# Tracing mutations in a minibinder against YtrA

The starting design was a 63-residue helical minibinder against YtrA, an HTH-type transcriptional repressor from Planctomycetaceae. Nothing was measured in a lab: every structure and outcome here was computed.

Target sequence: MFFQIESGSGVPIFEQICRQVKYAIAQGSFKPGDLLPSVRELAGTLAVNANTIARSYRELQREGIVISVRGTGMEITKEAKTICVKERKRLAQENLTSVLAEAQASELSESEVRTWMDREIRRLWK

Starting binder: MSFREEVEEIMREIRRVAVDPAVAKLVVFNMREIGRLRPYTEEDVRAYRAILRRVLEQARRSQ

Co-folded model of the target and the binder:
Amino acid sequence: MFFQIESGSGVPIFEQICRQVKYAIAQGSFKPGDLLPSVRELAGTLAVNANTIARSYRELQREGIVISVRGTGMEITKEAKTICVKERKRLAQENLTSVLAEAQASELSESEVRTWMDREIRRLWK
Amino acid sequence: MSFREEVEEIMREIRRVAVDPAVAKLVVFNMREIGRLRPYTEEDVRAYRAILRRVLEQARRSQ
């Protein structure tokens, strides 16, 4: 299985594709004016139905991340990086909150959680 | 040849033959993102190798 697309994850495949594109834009892999891969090319590469890719691209367009340019393809907007960075930060904050809530419910001590978080922060911010 | 070296070699060839390597940029970004979070399994390596070779084949056909 293509490990970036998980059919059994509970997240629809088109949404997984949207997230991967948004994260790539937030990290700077695409610039305003760049083109996303064609629907056919990406569908073939990921072994995913072309209609699923097309749906992903329509969602990105609805969110202001890309625009359809006739004869050219799906073009990254000037606003795309700002939108994608903000969304990635929000999702990261939500995930952190969820993990901490689970830790509290599991009766892990606050000190234990702080120690683990400090270790992970040191590993990641090096 | 390590997997990282293999990826670099495949990407070099894709950039040489492809008019627009957008799909390769997306795939490599996703690879790097996962590798930052956890070590690759053998299954991961096989899947990424297959995907990157498909990208290269598609790029060569569009030449």

The binder's second helix made most of the contacts. Ala22, Val23, Leu26, Phe29 and Ile34 packed against the target, Asn30 supplied a hydrogen bond, and Lys25 and Glu33 formed salt bridges. On the third helix, Arg54, Val55 and Gln58 gathered around target Thr45.

Each trial was compared with the parent sequence, meaning the best design so far. Residues belong to the binder unless marked as the target's.

## Trial 1: Asn30 to Arg, Arg36 to Leu

This variant was predicted to bind worse. Both positions lie on the second helix, where Asn30 had hydrogen-bonded to target Gln20 and Arg36 had grazed target Arg123. The variant could not be placed reliably, but the longer, charged arginine may have been a poor substitute for a compact amide.

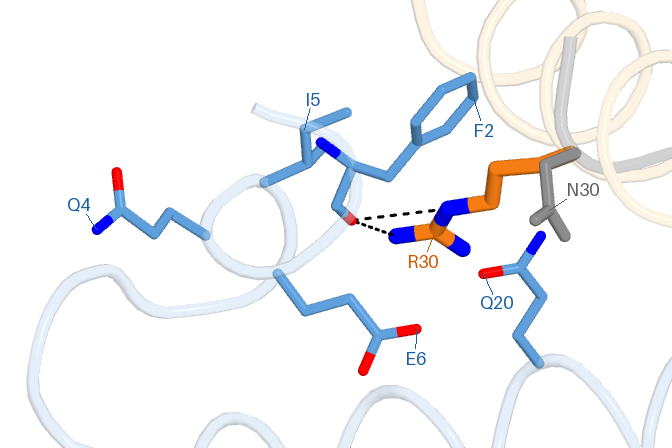
Asn30 to Arg near target Phe2, Gln4 and Gln20, with the old side chain gray, the new one orange and target residues blue. The close-ups each come from a single predicted structure, whose polar contacts are dashed; some don't hold up in repeat predictions, and the text doesn't count them.

## Trial 2: Asp20 to Phe, Ala22 to Tyr

The computed verdict on this pair was unfavorable. Asp20, in the loop before the second helix, had only brushed target Leu35, while Ala22 had nestled against target Phe30 and Pro37. No dependable pose emerged; two aromatic rings may have crowded this corner.

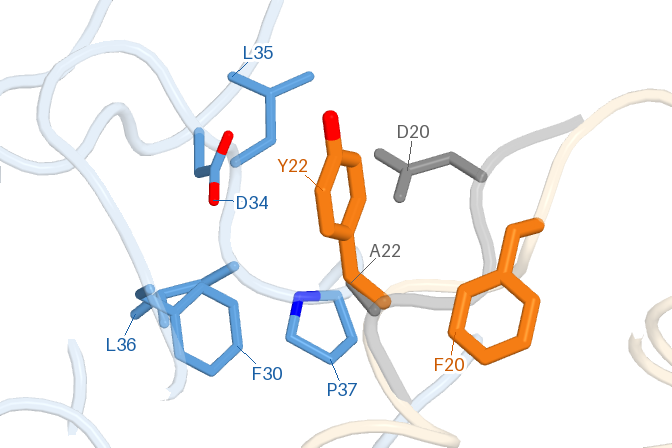
Asp20 to Phe and Ala22 to Tyr, with target Phe30, Leu35 and Pro37.

## Trial 3: Leu26 to Tyr, Met31 to Asn

Incorporating these mutations was expected to reduce affinity. Leu26 had packed against target Val21 and Leu42, whereas Met31, also on the second helix, had no lasting contact. The new pose was uncertain, but tyrosine's bulk and hydroxyl plausibly suited that nonpolar patch poorly.

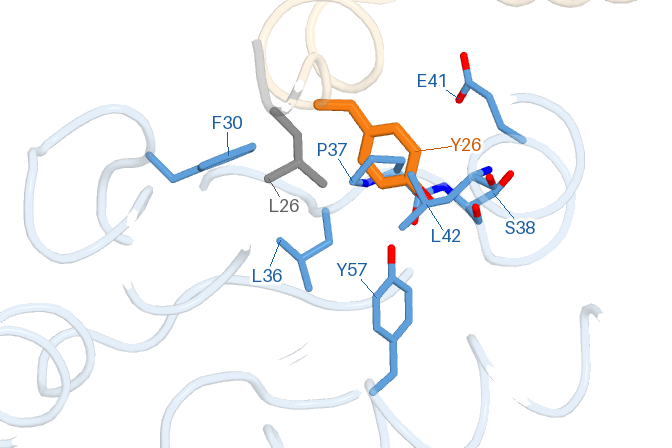
Leu26 to Tyr, overlaid on the earlier pose, with target Phe30, Pro37 and Leu42.

## Trial 4: Lys25 to Glu, Leu26 to Val

Against the parent sequence, this variant was modelled as weaker. Lys25 had formed a salt bridge with target Asp34, hydrogen-bonded to the target's Ser29 backbone and leaned on its Phe30. Glutamate would face a like charge, and valine would shorten the reach toward target Leu42. Without a trustworthy pose, both explanations remained inferences.

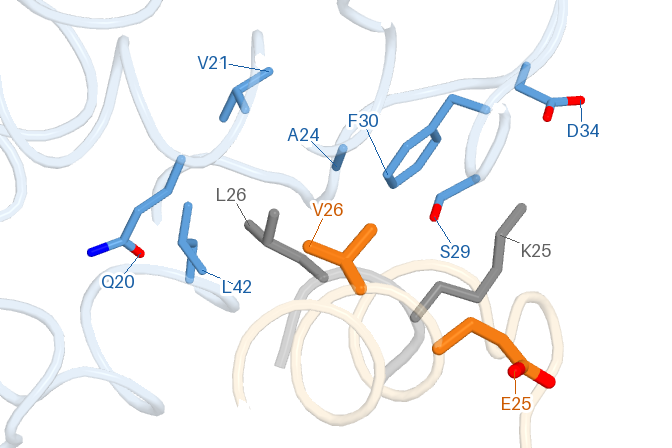
Lys25 to Glu and Leu26 to Val, overlaid on the earlier pose, with target Val21, Asp34 and Leu42.

## Trial 5: Leu26 to Phe, Gln58 to Glu

The predicted effect on binding was unfavorable, and the variant's placement was unresolved. A rigid ring may have fitted leucine's site badly. Alternatively, glutamate, which lacks glutamine's hydrogen-bond donor, may have disturbed the bond from position 58 to target Thr45.

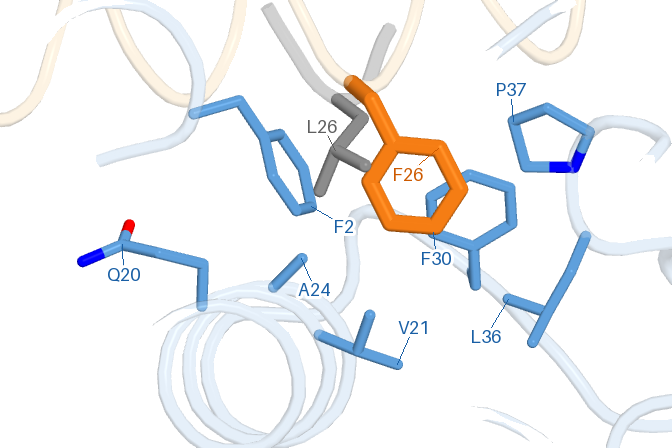
Leu26 to Phe, with target Val21, Phe30 and Pro37.

## Trial 6: Ile34 to Val, Ala47 to Glu

With these mutations installed, the design was predicted to be a superior binder, and it became the parent sequence. On the third helix, Ala47 had scarcely reached target Met1; the longer glutamate packed against it and hydrogen-bonded to its backbone. Val34 gave up isoleucine's contact with target Phe3. The new bond might explain the gain, though neither mutation was tried alone.

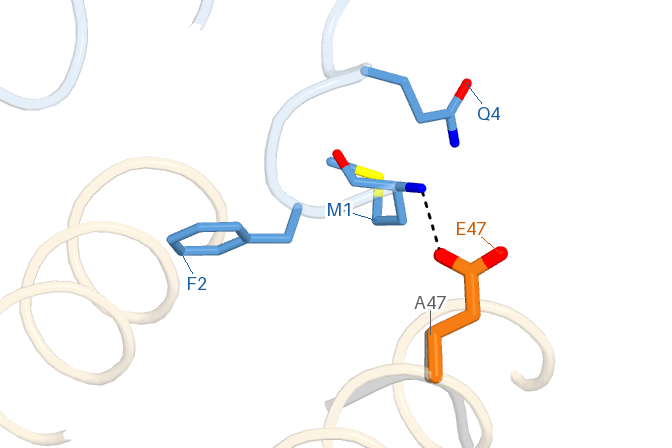
Ala47 to Glu, with target Met1, Phe2 and Gln4.

## Trial 7: Val34 to Ile, Gln58 to Phe

For this variant, the modelled interface was worse. Gln58 had hydrogen-bonded to target Thr45 and the backbone of target Glu41. Phenylalanine packed on the target's Glu41 and Gly44 but could make neither bond. The restored Ile34 only skimmed target Met1, and Glu47 lost its hold on that residue. Lost polar contacts probably outweighed the added packing.

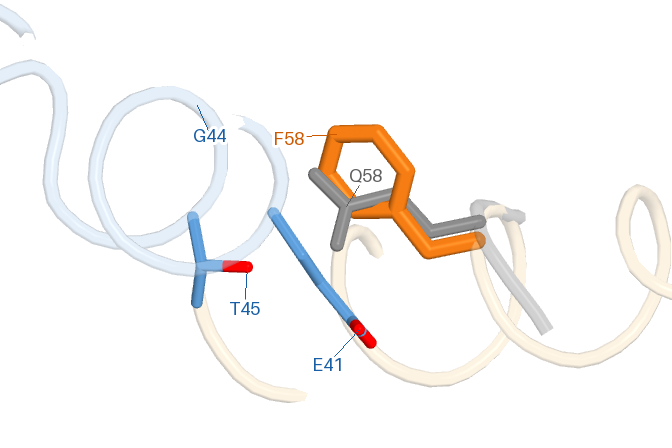
Gln58 to Phe, with target Glu41, Gly44 and Thr45.

## Trial 8: Leu26 to Met, Asn30 to Gln

The predicted verdict here was strongly unfavorable, with no reliable pose. In the parent sequence, Leu26 sat among target Phe3, Val21, Phe30, Pro37 and Leu42. Methionine kept the nonpolar character and glutamine kept the amide that had bonded to target Gln20, so shape and length may have mattered as much as chemical class.

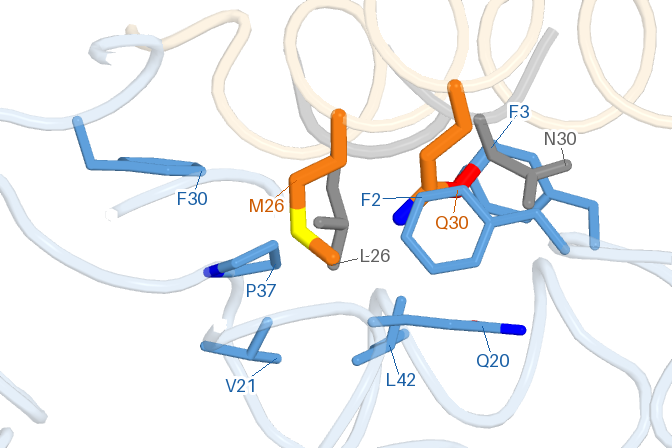
Leu26 to Met and Asn30 to Gln, with target Gln20, Val21 and Leu42.

## Trial 9: Leu26 to Ala, Arg36 to Ala

Introducing two alanines left predicted affinity about the same, and the parent sequence was kept. Ala26 touched only target Phe30, while Ala36 removed a positive charge close to target Arg88. The binder shifted: Asp20 bonded to the target's Ser38 backbone but neared its like-charged Glu41, and Phe29 gained contact with target Ser29. Glu33 lost its salt bridge and Glu47 its hydrogen bond. Relieved repulsion and repositioning may have offset the losses, so leucine was not indispensable.

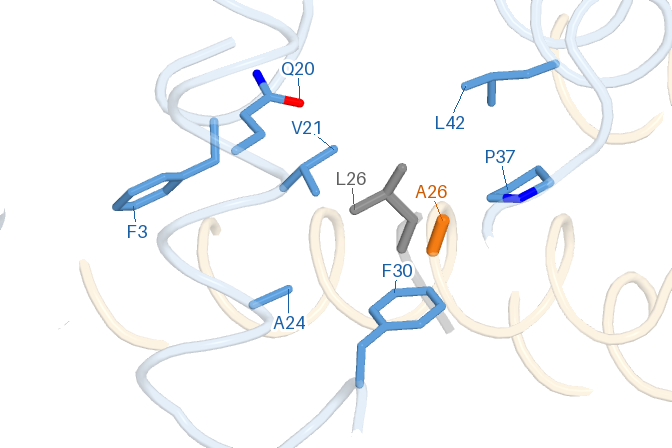
Leu26 to Ala, with target Val21, Phe30 and Leu42.

## Trial 10: Lys25 to Ala, Asn30 to Ser

Relative to the parent sequence, predicted binding was far weaker, and the pose was uncertain. Alanine could not replace lysine's salt bridge to target Asp34, and serine may have been too short to reach target Gln20. Either loss could have loosened the second helix.

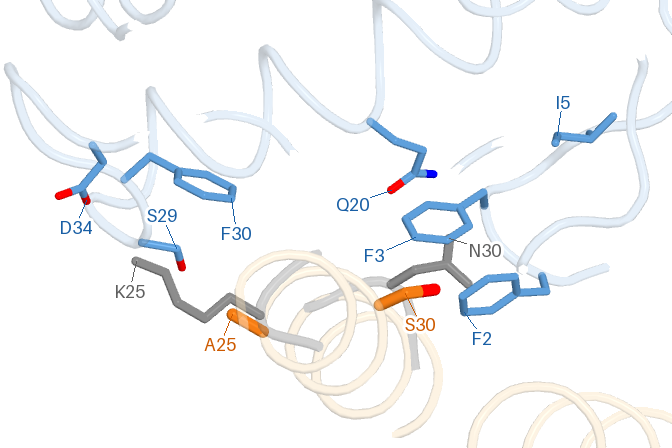
Lys25 to Ala and Asn30 to Ser, with target Gln20, Ser29 and Asp34.

## Trial 11: Leu26 to Ile, Gln58 to Asn

The computed effect of these mutations was unfavorable. Isoleucine branches closer to the backbone than leucine, which might have upset packing in the nonpolar patch. Asparagine shortened the amide's reach toward target Glu41 and Thr45. No credible pose was available to check either idea.

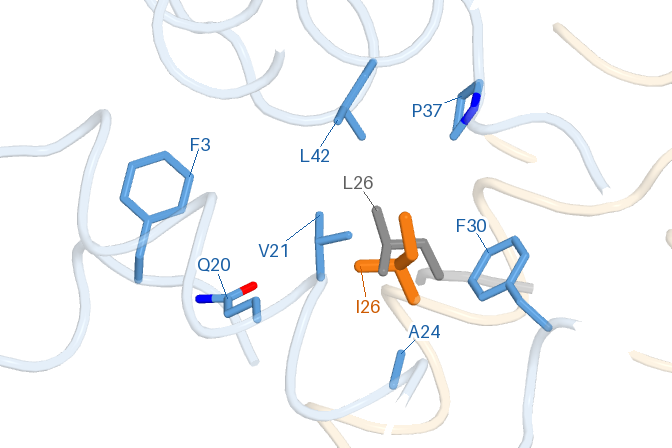
Leu26 to Ile, with target Val21, Phe30 and Leu42.

## Trial 12: Phe29 to Leu, Arg54 to Gln

Carrying this pair, the design was expected to be a far inferior binder. Phe29 had lain across target Tyr23, Ala24 and Gln27, and Arg54 had hydrogen-bonded to the backbone of target Gly44 and Thr45. The variant's position was unresolved, but leucine offers less flat surface, and glutamine lacks arginine's length and charge.

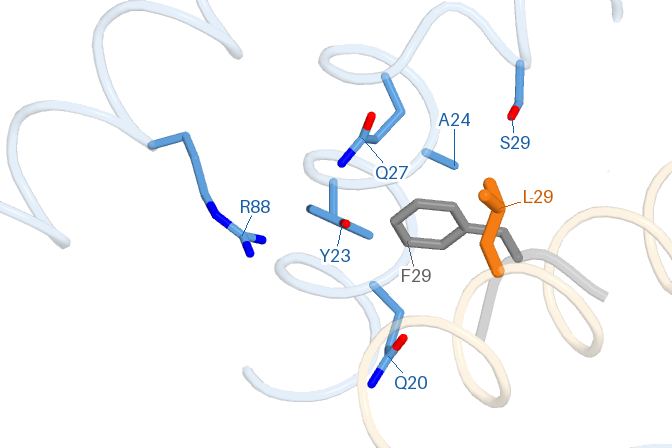
Phe29 to Leu, with target Tyr23, Ala24 and Gln27.

## Trial 13: Lys25 to Glu, Phe29 to His

This variant was predicted to bind far worse and could not be positioned with confidence. Glutamate again reversed the charge facing target Asp34. Histidine kept a ring at position 29, but a smaller, more polar one that may have packed less well on target Tyr23 and Ala24.

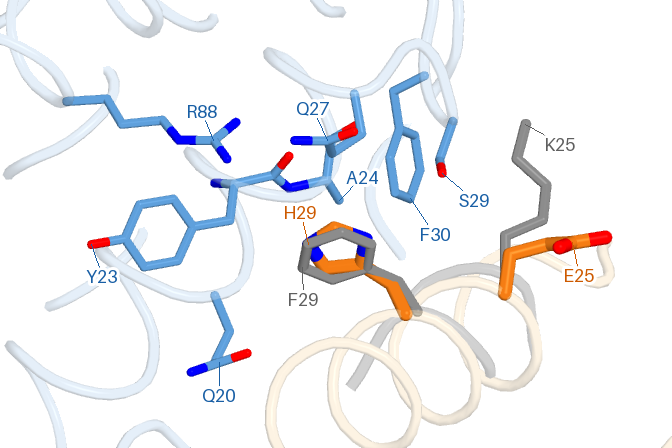
Lys25 to Glu and Phe29 to His, with target Tyr23, Ala24 and Ser29.

## Trial 14: Lys25 to Trp, Asn30 to Leu

The modelled verdict was strongly unfavorable. Tryptophan could not form the salt bridge to target Asp34, nor leucine the hydrogen bond to target Gln20. No firm pose resulted, and extra hydrophobic surface seemed a poor trade for those polar pairings.

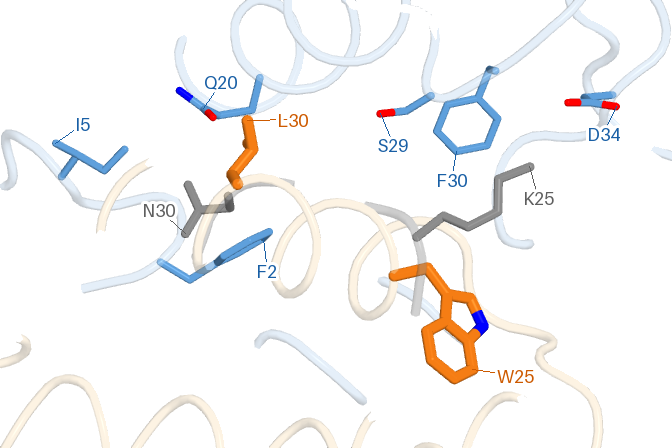
Lys25 to Trp and Asn30 to Leu, overlaid on the earlier pose, with target Gln20, Phe30 and Asp34.

## Trial 15: Glu47 to Lys, Val55 to Arg

Incorporating these mutations was predicted to boost affinity greatly, and the variant became the parent sequence. The mutated residues' own contacts did not explain this. Lys47 gave up target Met1 and just brushed target Gln4, while Arg55 only grazed target Thr45, where valine had packed.

Elsewhere, Asp20 gained hydrogen bonds to the side chain and backbone of target Ser38 and packed on target Glu41. The third-helix mutations may therefore have acted indirectly, by changing how the binder sat.

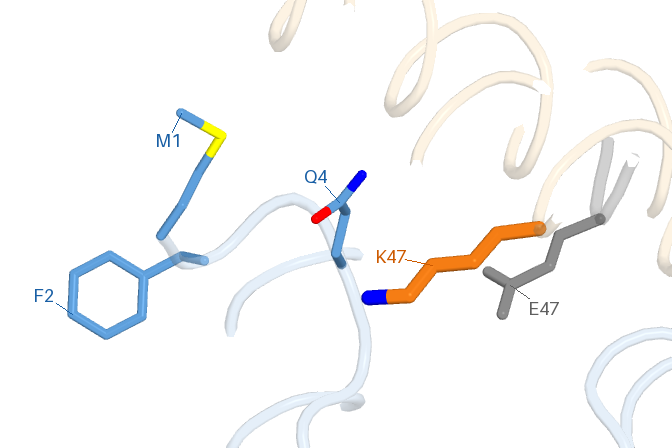
Glu47 to Lys, with target Met1, Phe2 and Gln4.

## Trial 16: Tyr48 to Phe, Arg55 to Val

Compared with the new parent sequence, this variant was computed to be far weaker. Tyr48, on the third helix, had hydrogen-bonded to target Gln4; lacking the hydroxyl, phenylalanine packed on target Phe2 instead. Val55, like arginine, hardly touched target Thr45, yet Asp20 lost its contacts with target Ser38 and Glu41. Either mutation could have contributed.

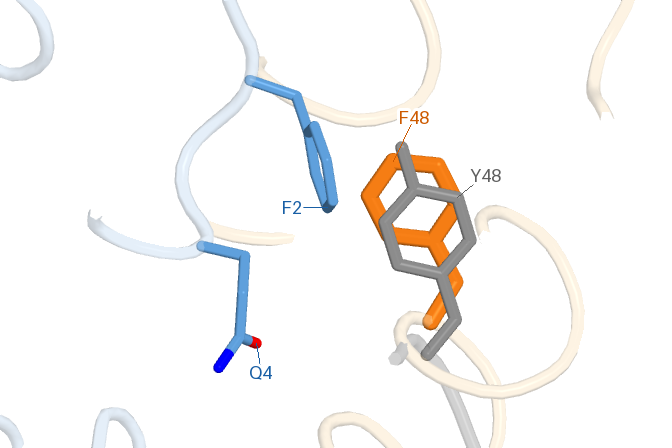
Tyr48 to Phe, with target Phe2 and Gln4.

## Trial 17: Arg55 to Val, Ser62 to Arg

The predicted effect was strongly unfavorable. Near the end of the third helix, Arg62 formed a salt bridge with target Glu41, where serine had made no stable contact, and Asn30 gained packing on target Phe2. Val55 still only skimmed target Thr45, and the same Asp20 contacts vanished. Their loss in both reversions suggested that Arg55 supported them, although it was never changed alone.

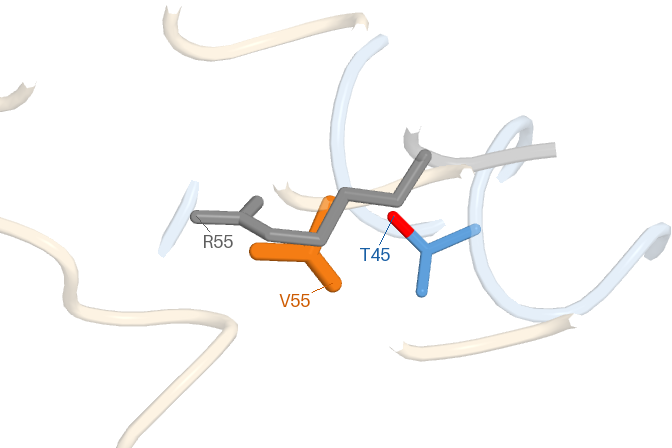
Arg55 to Val, with target Thr45.

## Trial 18: Glu33 to Thr, Arg54 to Gln

With these substitutions, the design was modelled as a far inferior binder. Thr33 kept contact with target Phe3 and added target Tyr23, but lost the salt bridge to target Arg88. Gln54 still packed on target Thr45, without arginine's backbone hydrogen bond or its contact with target Ala47.

Arg36 moved away from target Arg88 and bonded to target Tyr23, while Phe29 left target Phe3. The gains apparently could not replace the two charged anchors.

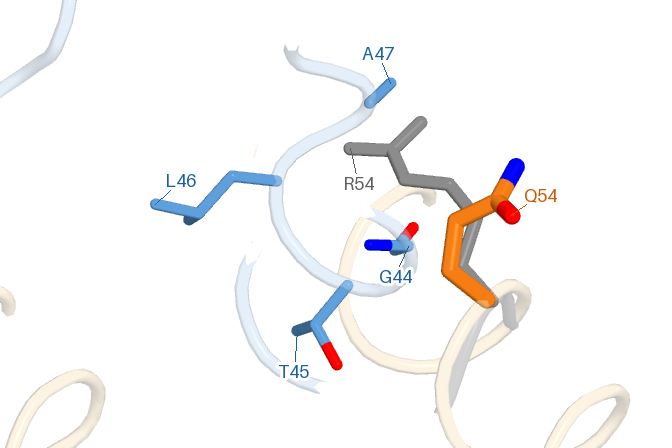
Arg54 to Gln, with target Gly44, Thr45 and Ala47.

## Trial 19: Asn30 to His, Arg54 to Val

For this variant, the predicted interface was far worse. His30 exchanged the bond to target Gln20 for one to the target's Phe3 backbone, and packed on its Phe2 and Phe3. Val54 barely reached target Gly44 and Thr45, and its side chain could not hydrogen-bond.

Glu33 gained contacts with target Tyr23, but both it and Phe29 left target Phe3, and Val34 left target Gln4. The replacement contacts seemingly made up for too little.

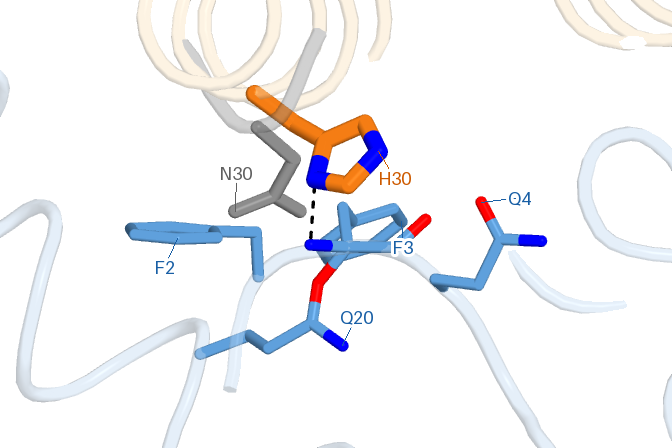
Asn30 to His, with target Phe2, Phe3 and Gln20.

## The final design

The best design came from trial 15. It carried Ile34 to Val, Ala47 to Lys and Val55 to Arg, and was predicted to bind far better than the start, with a confidently modelled interface.

Final binder: MSFREEVEEIMREIRRVAVDPAVAKLVVFNMREVGRLRPYTEEDVRKYRAILRRRLEQARRSQ

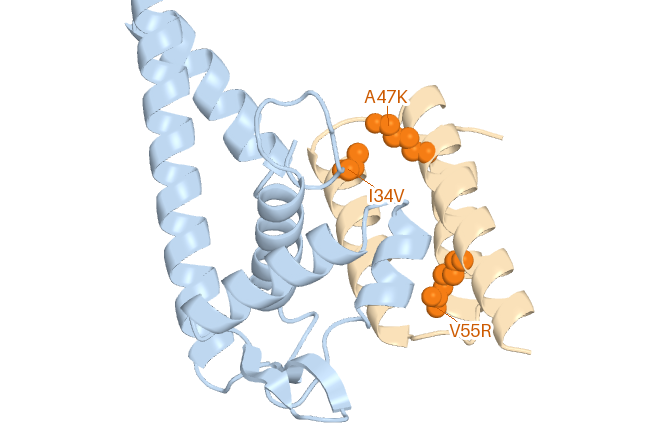
The final complex, with the target pale blue, the binder pale orange and side chains that differ from the start as orange spheres.

## What this target wants from a binder

The predictions favored a nonpolar face on the second helix: a small Ala22 against target Pro37, Val23 and Leu26 around target Leu42, and an aromatic Phe29 across target Tyr23 and Ala24. Val34 and Leu37 added packing on target Phe3.

Polar partners framed that face. The favored set was a positive Lys25 for target Asp34, a short amide at Asn30 for target Gln20, a negative Glu33 for target Arg88, and Asp20 for target Ser38. On the third helix, Tyr48 offered a hydroxyl to target Gln4, while the long donors Arg54 and Gln58 held the target's Glu41 to Thr45 stretch. Lys47 and Arg55 were favored together despite little direct contact.

The predictions argued against reversing the charge at 25, shortening 54, returning 55 to valine, or trading hydrogen bonds and salt bridges for hydrophobic bulk. Rings at 20, 22 and 26 also fared poorly, and only the alanine variant held level among the replacements at 26. Because mutations always came in pairs, each single-position preference remains an inference.